# Editing an antibody Fv against a halobacterial ubiquitin-like protein

The target is a ubiquitin-like domain-containing protein from Halobacteria.

Target sequence: MSADDNRITLTIVSSSGDLEDEFPVKQKIQALKTSVMGRLNIDPDESEEYQLVYDGDPLASGKTLEELDIPDGAELVLEPEPEVI

Starting Fv, with heavy (HC) and light (LC) chains each numbered sequentially: VH: QVQLVQSGGEVKKPGASVKVSCKASGYGFRTSAISWVRQAPGQGLEWMGWIKVYDEITKYAQKVQGRVSMTIDTHTSTANMELRSLRSDDTAVYYCAKQPVGGLRRGYNYNKVVWGQGTTVTVSS VL: DVVMTQSPLSLPVTLGQPASISCRSSQSLLDSFGNNRLSWFQQRPGQSPRRLIYKASNRISGVPDRFSGSGSGTDFTLKISRVEAEDVGVYYCMQTNHYPHTFGGGTKVEIK

Co-folded model of the target and the binder:
């Protein structure tokens, strides 16, 4: 493991199942989302219909785990994105 | 539970501006976007637009495009809507609304809407 | 703009009887995933609106089961199987498939 690829453990919770793994802190939320969707058997092409949520806050797709200060051991929820009225 | 509390009613003259605030009480916004809807006296609901809370991307109804600005202050959990160059037909109750998100695994209803109490803006000469 | 046409504009109804409200859109509300982007809202006198139905037919948790939505594409219906006194108010359909989002003109439900 290089210093450039510091990793944290995340638990990803969804209605399709859960997974736990290590992820690079410099990974963007969009890339994280599509990766975990595929592993949870949710079509990654539907990624714009889903969001990742930490502690009740939707995570901006263009930010990294590091930029969002996501702690090691965090639980993220993968859920359908609400329709915006 | 999270409520949206709006600023108080205002009386304005034509040509002035108004800023309506919408504060999320509790544990912050807990939503991806804030929507704004208005209702003229005795009339139906009219969509004005929305703002994404964390990206601050906006979408405005064409009817108010150029006169409206929607902003977010995440430190105070407050959304603001400013309407400039007011006209008498801007007289309305202005509502903010959100769809809560919140990390529930199963049975979570992502489509429930929380509304502010409304802010009456009266534009008269 | 997508025009949302509700009928009737006023609907006096006897307590315990059914009510039916129509909403027609000038363009299809089916999105690319096959969902109808149509909601129904209730506004009781002096109150903020309340969402009853989303995606044409899905009832929001806590909304009584006497409310049901149906329809697809351009034609939608809200039904109240047995009207109660608390159902008095104005009902709006709203589309979120096209910008700007637009509401129907409203249907005022009254007890006669």
């Amino acid at each position: 493991m290089s210093a450039d690829d510091n990793r944290i453990t995340l638990t990803i919770v969804s209605s399709s199942g859960d997974l736990e793994d290590e992820f690079p802190v410099k990974q963007k939320i969009q890339a994280l989302k599509t990766s975990v969707m595929g592993r949870l058997n949710i079509d990654p092409d539907e990624s714009e219909e889903y969001q990742l949520v930490y502690d009740g806050d939707p995570l901006a797709s263009g930010k990294t785990l590091e930029e969002l200060d996501i702690p090691d051991g965090a639980e993220l929820v993968l859920e359908p994105e609400p329709e915006v009225i | 539970q999270v409520q949206l509390v709006q600023s108080g009613g205002e009386v304005k003259k034509p040509g002035a501006s108004v800023k309506v605030s919408c504060k999320a009480s509790g544990y912050g916004f807990r939503t991806s976007a804030i929507s704004w809807v208005r209702q003229a006296p005795g009339q139906g609901l009219e969509w004005m637009g929305w703002i994404k809370v964390y990206d601050e991307i906006t979408k405005y109804a064409q009817k108010v495009q150029g006169r409206v600005s929607m902003t977010i202050d995440t430190h105070t959990s407050t959304a603001n809507m400013e309407l400039r160059s007011l006209r008498s037909d801007d007289t309305a109750v202005y509502y903010c609304a959100k769809q809560p998100v919140g990390g529930l695994r199963r049975g979570y209803n992502y489509n429930k809407v929380v509304w502010g109490q409304g802010t009456t803006v009266t534009v008269s000469s | 703009d997508v025009v949302m046409t509700q009928s009737p504009l006023s609907l006096p109804v006897t307590l315990g009887q059914p009510a039916s409200i129509s909403c027609r859109s000038s363009q299809s509300l089916l999105d690319s995933f096959g969902n109808n982007r149509l909601s129904w809202f209730q506004q009781r006198p002096g109150q903020s609106p309340r969402r009853l139905i989303y995606k044409a037919s899905n009832r929001i948790s806590g909304v009584p089961d006497r409310f049901s939505g149906s329809g697809s594409g351009t034609d939608f219906t809200l039904k109240i199987s047995r009207v109660e006194a608390e159902d008095v108010g104005v009902y709006y359909c709203m589309q979120t498939n096209h910008y700007p989002h637009t509401f129907g003109g409203g249907t005022k439900v009254e007890i006669k």

All structures here, and every verdict on binding, come from computation rather than measurement.

## 1. HC R30F/S35T/Y54G

These edits replace Arg30 and Ser35 in CDR-H1 and Tyr54 in CDR-H2, whose contacts are unknown because the starting Fv cannot be placed reliably on the target. Predicted binding stays about the same. The variant's placement is also uncertain, and the starting Fv remains the parent.

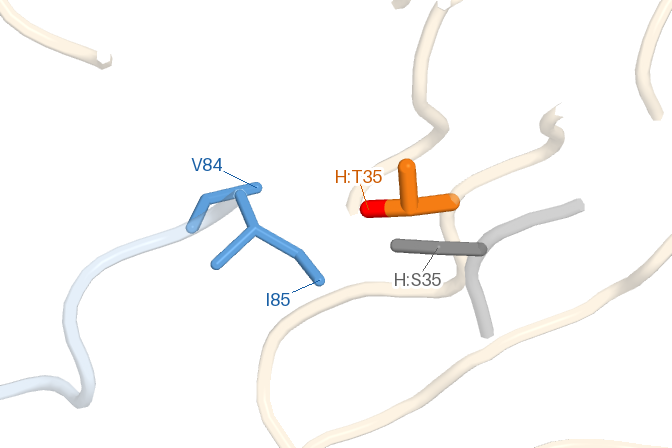
HC S35T near target Val84 and Ile85, with the old side chain gray, the new one orange and target residues blue. Only one of the repeated predictions is pictured each time, with dashes for its possible hydrogen bonds; the text follows the consensus of the predictions, so the two can differ.

## 2. HC K52F and LC R37M/T96V

Three polar residues in CDR-H2, CDR-L1 and CDR-L3, none with assignable contacts, become hydrophobic. The combination is expected to hurt. There is no trustworthy binding mode to explain why.

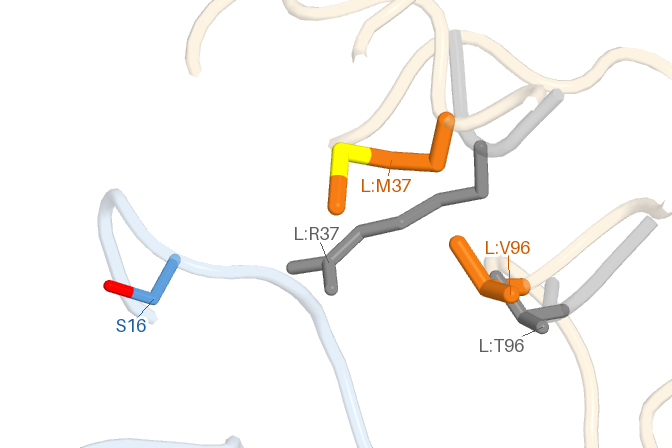
LC T96V and R37M, shown with target Ser16.

## 3. HC S32Y/Y110W and LC S39R

Larger side chains go into CDR-H1, CDR-H3 and CDR-L1, again at positions with no known partners. This is predicted to impair binding. The complex remains too uncertain to interpret, and the parent stands.

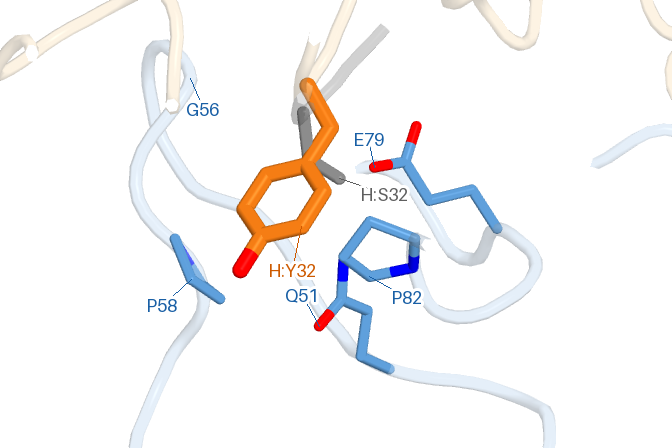
HC S32Y with target Gln51, Gly56, Pro58, Glu79 and Pro82.

## 4. HC V113P

Proline replaces Val113, whose contacts at the base of CDR-H3 are undefined. The modelled interface deteriorates. Proline removes a backbone NH and might distort the loop, but no reliable docking supports that guess.

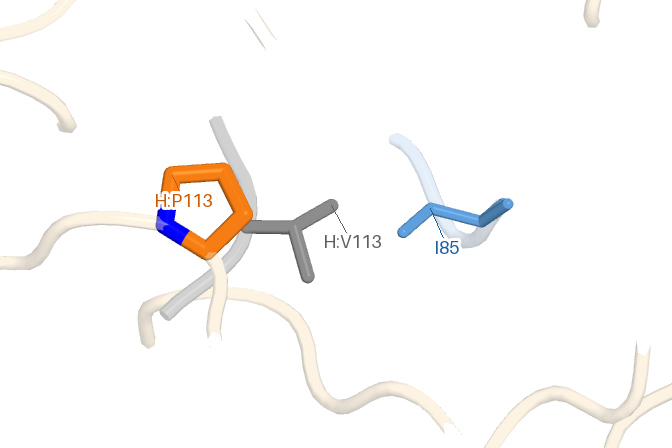
HC V113P beside target Ile85.

## 5. HC R30S

Arg30 in CDR-H1, still without assignable partners, shrinks to serine. This single edit is predicted to strengthen binding greatly, and the variant becomes the parent.

The Fv now has a defined position on the target, yet HC Ser30 makes no consistent contact. Losing a long side chain may help indirectly, though the contacts do not explain the gain.

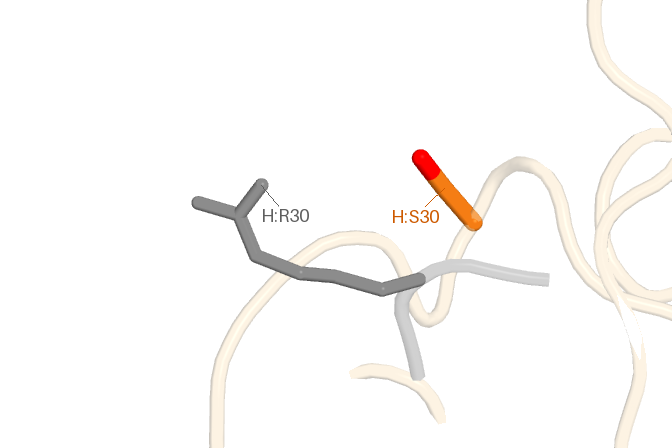
HC R30S, with no target residue near enough to draw.

## 6. HC Y54W/P100L/L104R

In CDR-H2, Tyr54 lies against target Pro58, Leu59 and Ala60. In CDR-H3, Pro100 grazes target Pro82, while Leu104 rests on target Glu79 and Pro82 and makes a backbone hydrogen bond to the glutamate. Replacing all three is expected to hurt badly.

HC Trp54 keeps only target Ala60, and HC Leu100 has no stable partner. HC Arg104 forms a salt bridge with target Asp55, but HC Arg106 lets go of target Asp55 and Gly56. The new charge pair probably cannot repay the lost packing and hydrogen bonds.

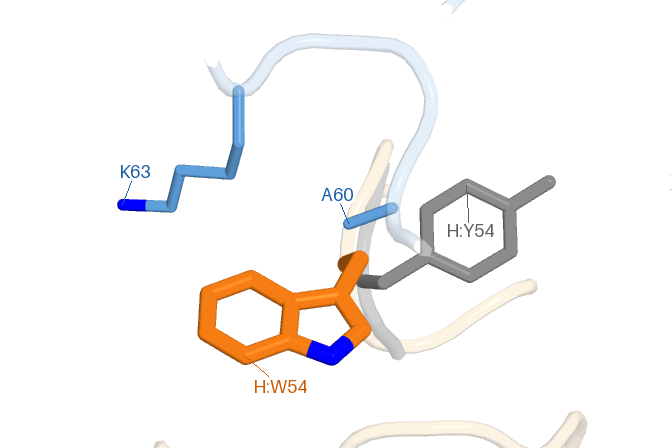
HC Y54W with target Ala60 and Lys63.

## 7. LC F33Y

Phe33 in CDR-L1, which sits against target Tyr50 and Pro80, gains a hydroxyl. The modelled interface deteriorates sharply, and the Fv no longer docks convincingly. This patch may lack room or a hydrogen-bond partner for a polar group on the ring.

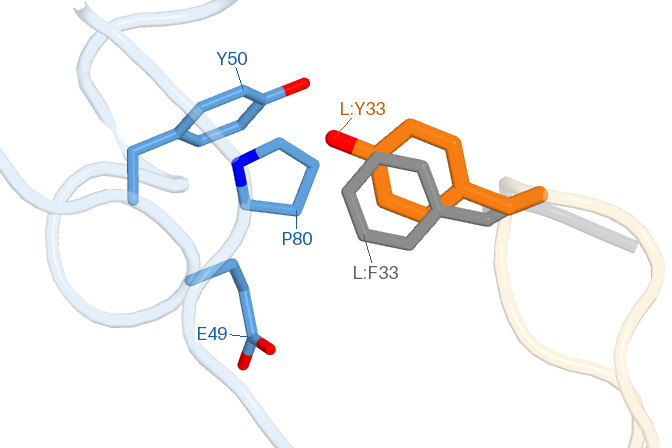
LC F33Y with target Glu49, Tyr50 and Pro80.

## 8. HC P100D/Y110T/V113I

Within CDR-H3, Pro100 brushes target Pro82, Tyr110 packs against that same proline, and Val113 meets target Ile85. The edits are predicted to improve binding, and all three are carried forward.

Each new residue keeps its predecessor's partner. HC Arg106 gains a salt bridge to target Asp55 and LC Phe33 reaches target Glu49, although HC Gln99 and Leu104 lose packing on target Val84 and Pro82, respectively. The loop may settle more favorably, but no single edit can take the credit.

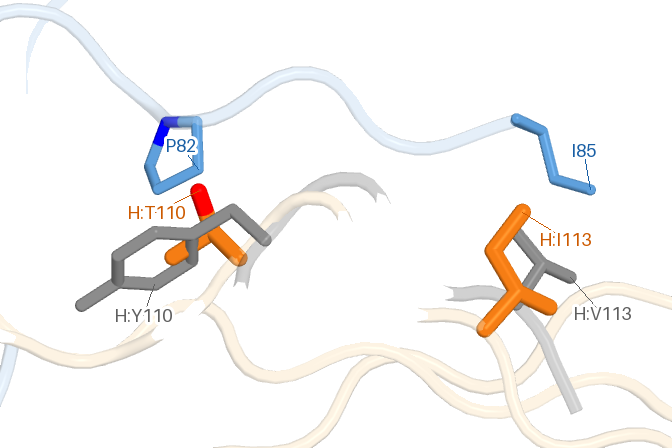
HC Y110T and V113I with target Pro82 and Ile85.

## 9. HC G103S/R106E/I113L

In CDR-H3, Gly103 hydrogen-bonds to target Gly56, backbone to backbone. HC Arg106 also touches that glycine and holds target Asp55 by a salt bridge and a bond to its backbone, while HC Ile113 contacts target Ile85. This variant is predicted to weaken binding severely.

HC Leu113 keeps its contact, but HC Ser103 and Glu106 disengage. The Fv shifts, breaking the salt bridge from HC Lys59 to target Glu48. Repulsion between the new glutamate and the target's acidic Asp55–Asp57 turn is a plausible contributor.

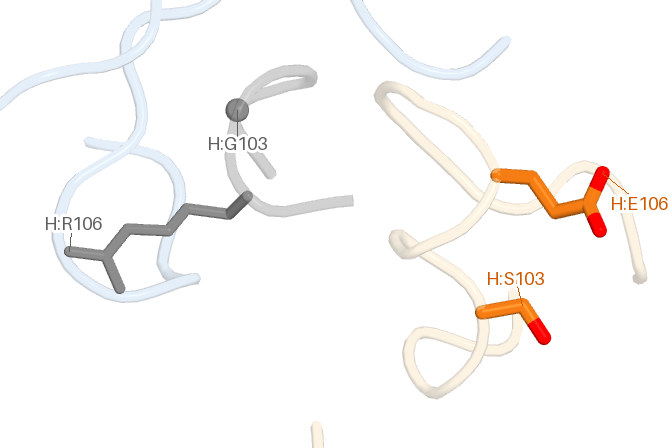
HC G103S and R106E, with no target residue within drawing range.

## 10. HC S35Y/D100N/G103N

Ser35 in CDR-H1 touches target Ile85. In CDR-H3, Asp100 skims target Pro82 and Gly103 bonds to target Gly56. With these replaced, the modelled interface deteriorates markedly.

Locally, things look attractive: HC Tyr35 packs against target Val84 and Ile85 and bonds to the latter's backbone, while HC Asn103 keeps the glycine's bond and adds target Val53. However, HC Asn100 has no steady partner, HC Trp115 loses target Ile85, and HC Leu104 loses its bond to target Glu79. The added bulk may displace better interactions than it creates.

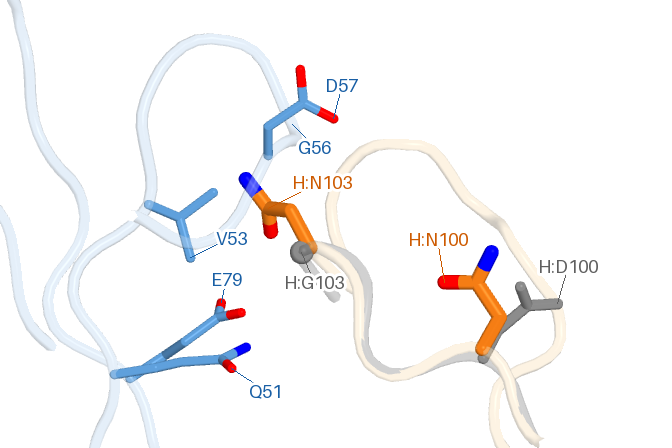
HC G103N and D100N with target Gln51, Val53, Gly56, Asp57 and Glu79.

## 11. HC S35Q/K59H/G102Y

HC Ser35 contacts target Ile85, and Lys59 in CDR-H2 pairs with target Glu48. Gly102 in CDR-H3 lightly touches target Gln51, Gly56, Pro58, Glu79 and Pro82. The edits are expected to hurt considerably.

None of the new residues holds a contact. A tyrosine may not fit where glycine was so closely surrounded, and a mostly neutral histidine is a poor substitute in a salt bridge.

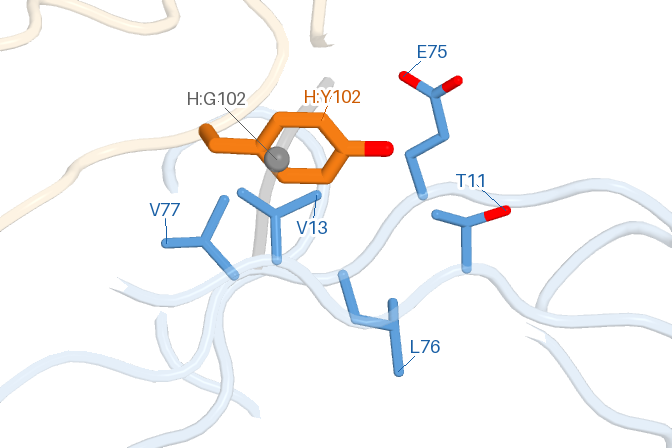
HC G102Y with target Thr11, Val13, Glu75, Leu76 and Val77.

## 12. HC D100Q/R106N and LC F33N

HC Asp100 lies at the edge of target Pro82, HC Arg106 grips target Asp55 and Gly56, and LC Phe33 covers target Glu49, Tyr50 and Pro80. Turning all three into amides is predicted to impair binding heavily. No dependable docking remains, perhaps because a charge pair and an aromatic contact disappear together.

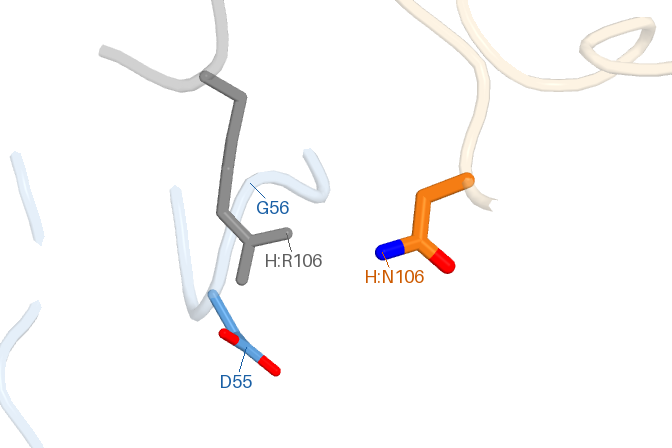
HC R106N with target Asp55 and Gly56.

## 13. HC S30T/R106P and LC H101F

HC Ser30 has no regular partner, whereas HC Arg106 engages target Asp55 and Gly56. His101 in CDR-L3 packs against target Ile85 and hydrogen-bonds to its backbone. Here the modelled interface deteriorates greatly.

HC Thr30 gains a bond to target Asp57, but HC Pro106 sits on target Val77, away from the acidic turn, and HC Leu104 and Arg105 lose contacts. LC Phe101 keeps the packing without the hydrogen bond. Lost polar anchors and a rearranged CDR-H3 are the likely costs.

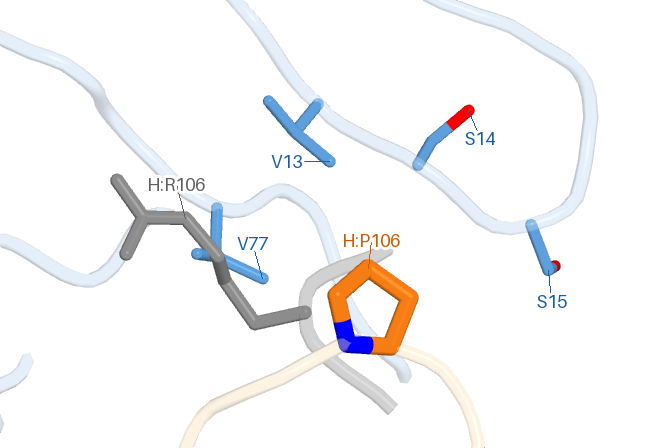
HC R106P with target Val13, Ser14, Ser15 and Val77.

## 14. LC T96N

Thr96 in CDR-L3 hydrogen-bonds to target Glu83 and packs against both it and target Ile85. Asparagine here is predicted to weaken binding substantially.

It still bonds to target Glu83 and adds a bond to the backbone of target Val84, but the packing is gone. The Fv moves, and HC Gln99 and Val101 lose bonds to target Ile85 and Gln51, respectively. Threonine's branched, methyl-bearing shape seems to matter more than an extra hydrogen bond.

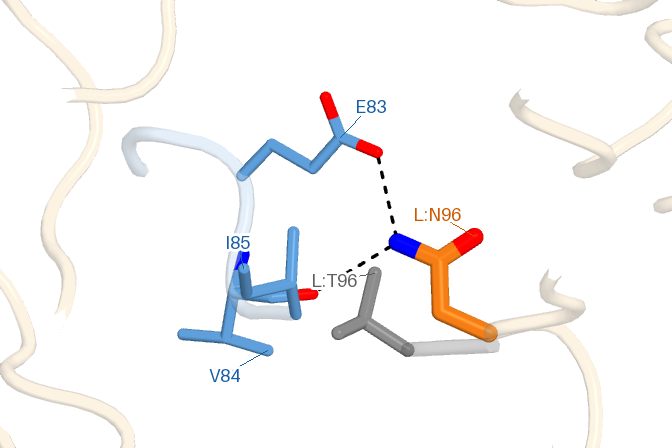
LC T96N with target Glu83, Val84 and Ile85.

## 15. HC L104H/R106K/Y108I

In CDR-H3, Leu104 meets target Glu79 through packing and a backbone bond, Arg106 holds target Asp55 and Gly56, and Tyr108 just reaches that glycine. The combination is expected to help, and it becomes the parent.

HC His104 retains the backbone bond, and HC Ile108 makes no lasting contact. HC Lys106 stays on target Gly56 and now pairs with target Asp57. Keeping a positive charge at this turn probably makes the swap tolerable, though the source of the gain is unclear.

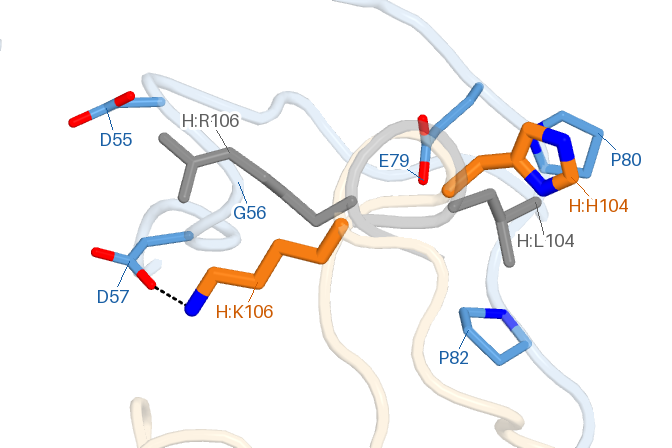
HC R106K and L104H with target Asp55, Gly56, Asp57, Glu79, Pro80 and Pro82.

## 16. HC Y54L/N111R/I113K

HC Tyr54 spans target Pro58 to Ala60. In CDR-H3, Asn111 grazes target Glu83 and Ile113 leans on target Ile85. These edits are predicted to impair binding drastically.

None of the replacements keeps a contact, the Fv shifts, and HC Lys52 loses its salt bridge to target Glu81. Removing the aromatic face and putting a charge beside a hydrophobic target residue could both contribute.

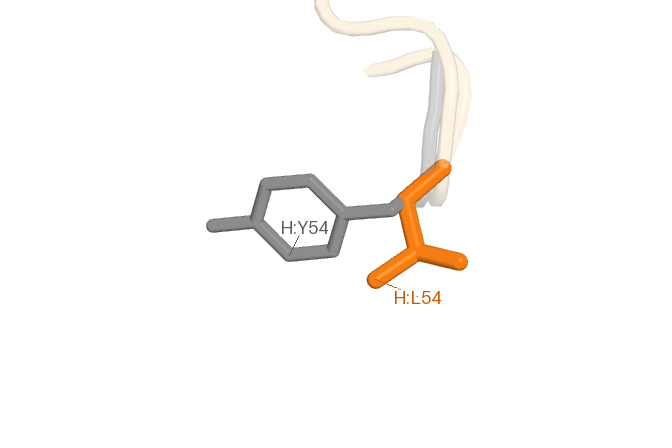
HC Y54L, with no target residue close enough to show.

## What this target wants from a binder

The best design is variant 15, which carries HC R30S/P100D/L104H/R106K/Y108I/Y110T/V113I and the original LC. Its interface is modelled with confidence, and it is predicted to bind far better than the starting Fv.

Final sequence: VH: QVQLVQSGGEVKKPGASVKVSCKASGYGFSTSAISWVRQAPGQGLEWMGWIKVYDEITKYAQKVQGRVSMTIDTHTSTANMELRSLRSDDTAVYYCAKQDVGGHRKGINTNKIVWGQGTTVTVSS VL: DVVMTQSPLSLPVTLGQPASISCRSSQSLLDSFGNNRLSWFQQRPGQSPRRLIYKASNRISGVPDRFSGSGSGTDFTLKISRVEAEDVGVYYCMQTNHYPHTFGGGTKVEIK

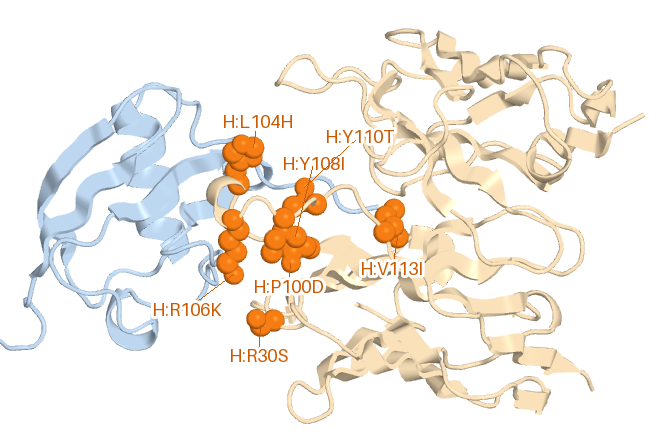
The final complex, with the target pale blue, the binder pale orange and side chains that differ from the start as orange spheres.

The predictions favor a mostly hydrophobic pocket for target Ile85, lined by HC Ser35, Ile113 and Trp115 and LC Phe41, Met94 and Thr96. HC Trp47, HC Gln99 and LC His101 hydrogen-bond to its backbone, while HC Ala33 and Trp50 cover target Val84. Two aromatic contacts extend the site: HC Tyr54 on target Pro58 to Ala60, and LC Phe33 on target Glu49, Tyr50 and Pro80.

They also favor basic side chains placed opposite specific acids. HC Lys52, Lys59, Arg105 and Lys106 pair with target Glu81, Glu48, Glu75 and Asp57, respectively, and LC Arg51 pairs with target Glu83. CDR-H3 should stay close enough for its backbone to bond to target Gln51, Gly56 and Glu79, and serine is preferred over arginine at HC 30 despite making no steady contact.

The clearest things to avoid are tyrosine at LC 33 and asparagine at LC 96, each tested alone. With less certainty, since the edits came in groups, the predictions also disfavor bulk at HC 35, replacing HC Tyr54, Gly102 or Gly103, losing the positive charge at HC 106, and putting a charge at HC 113.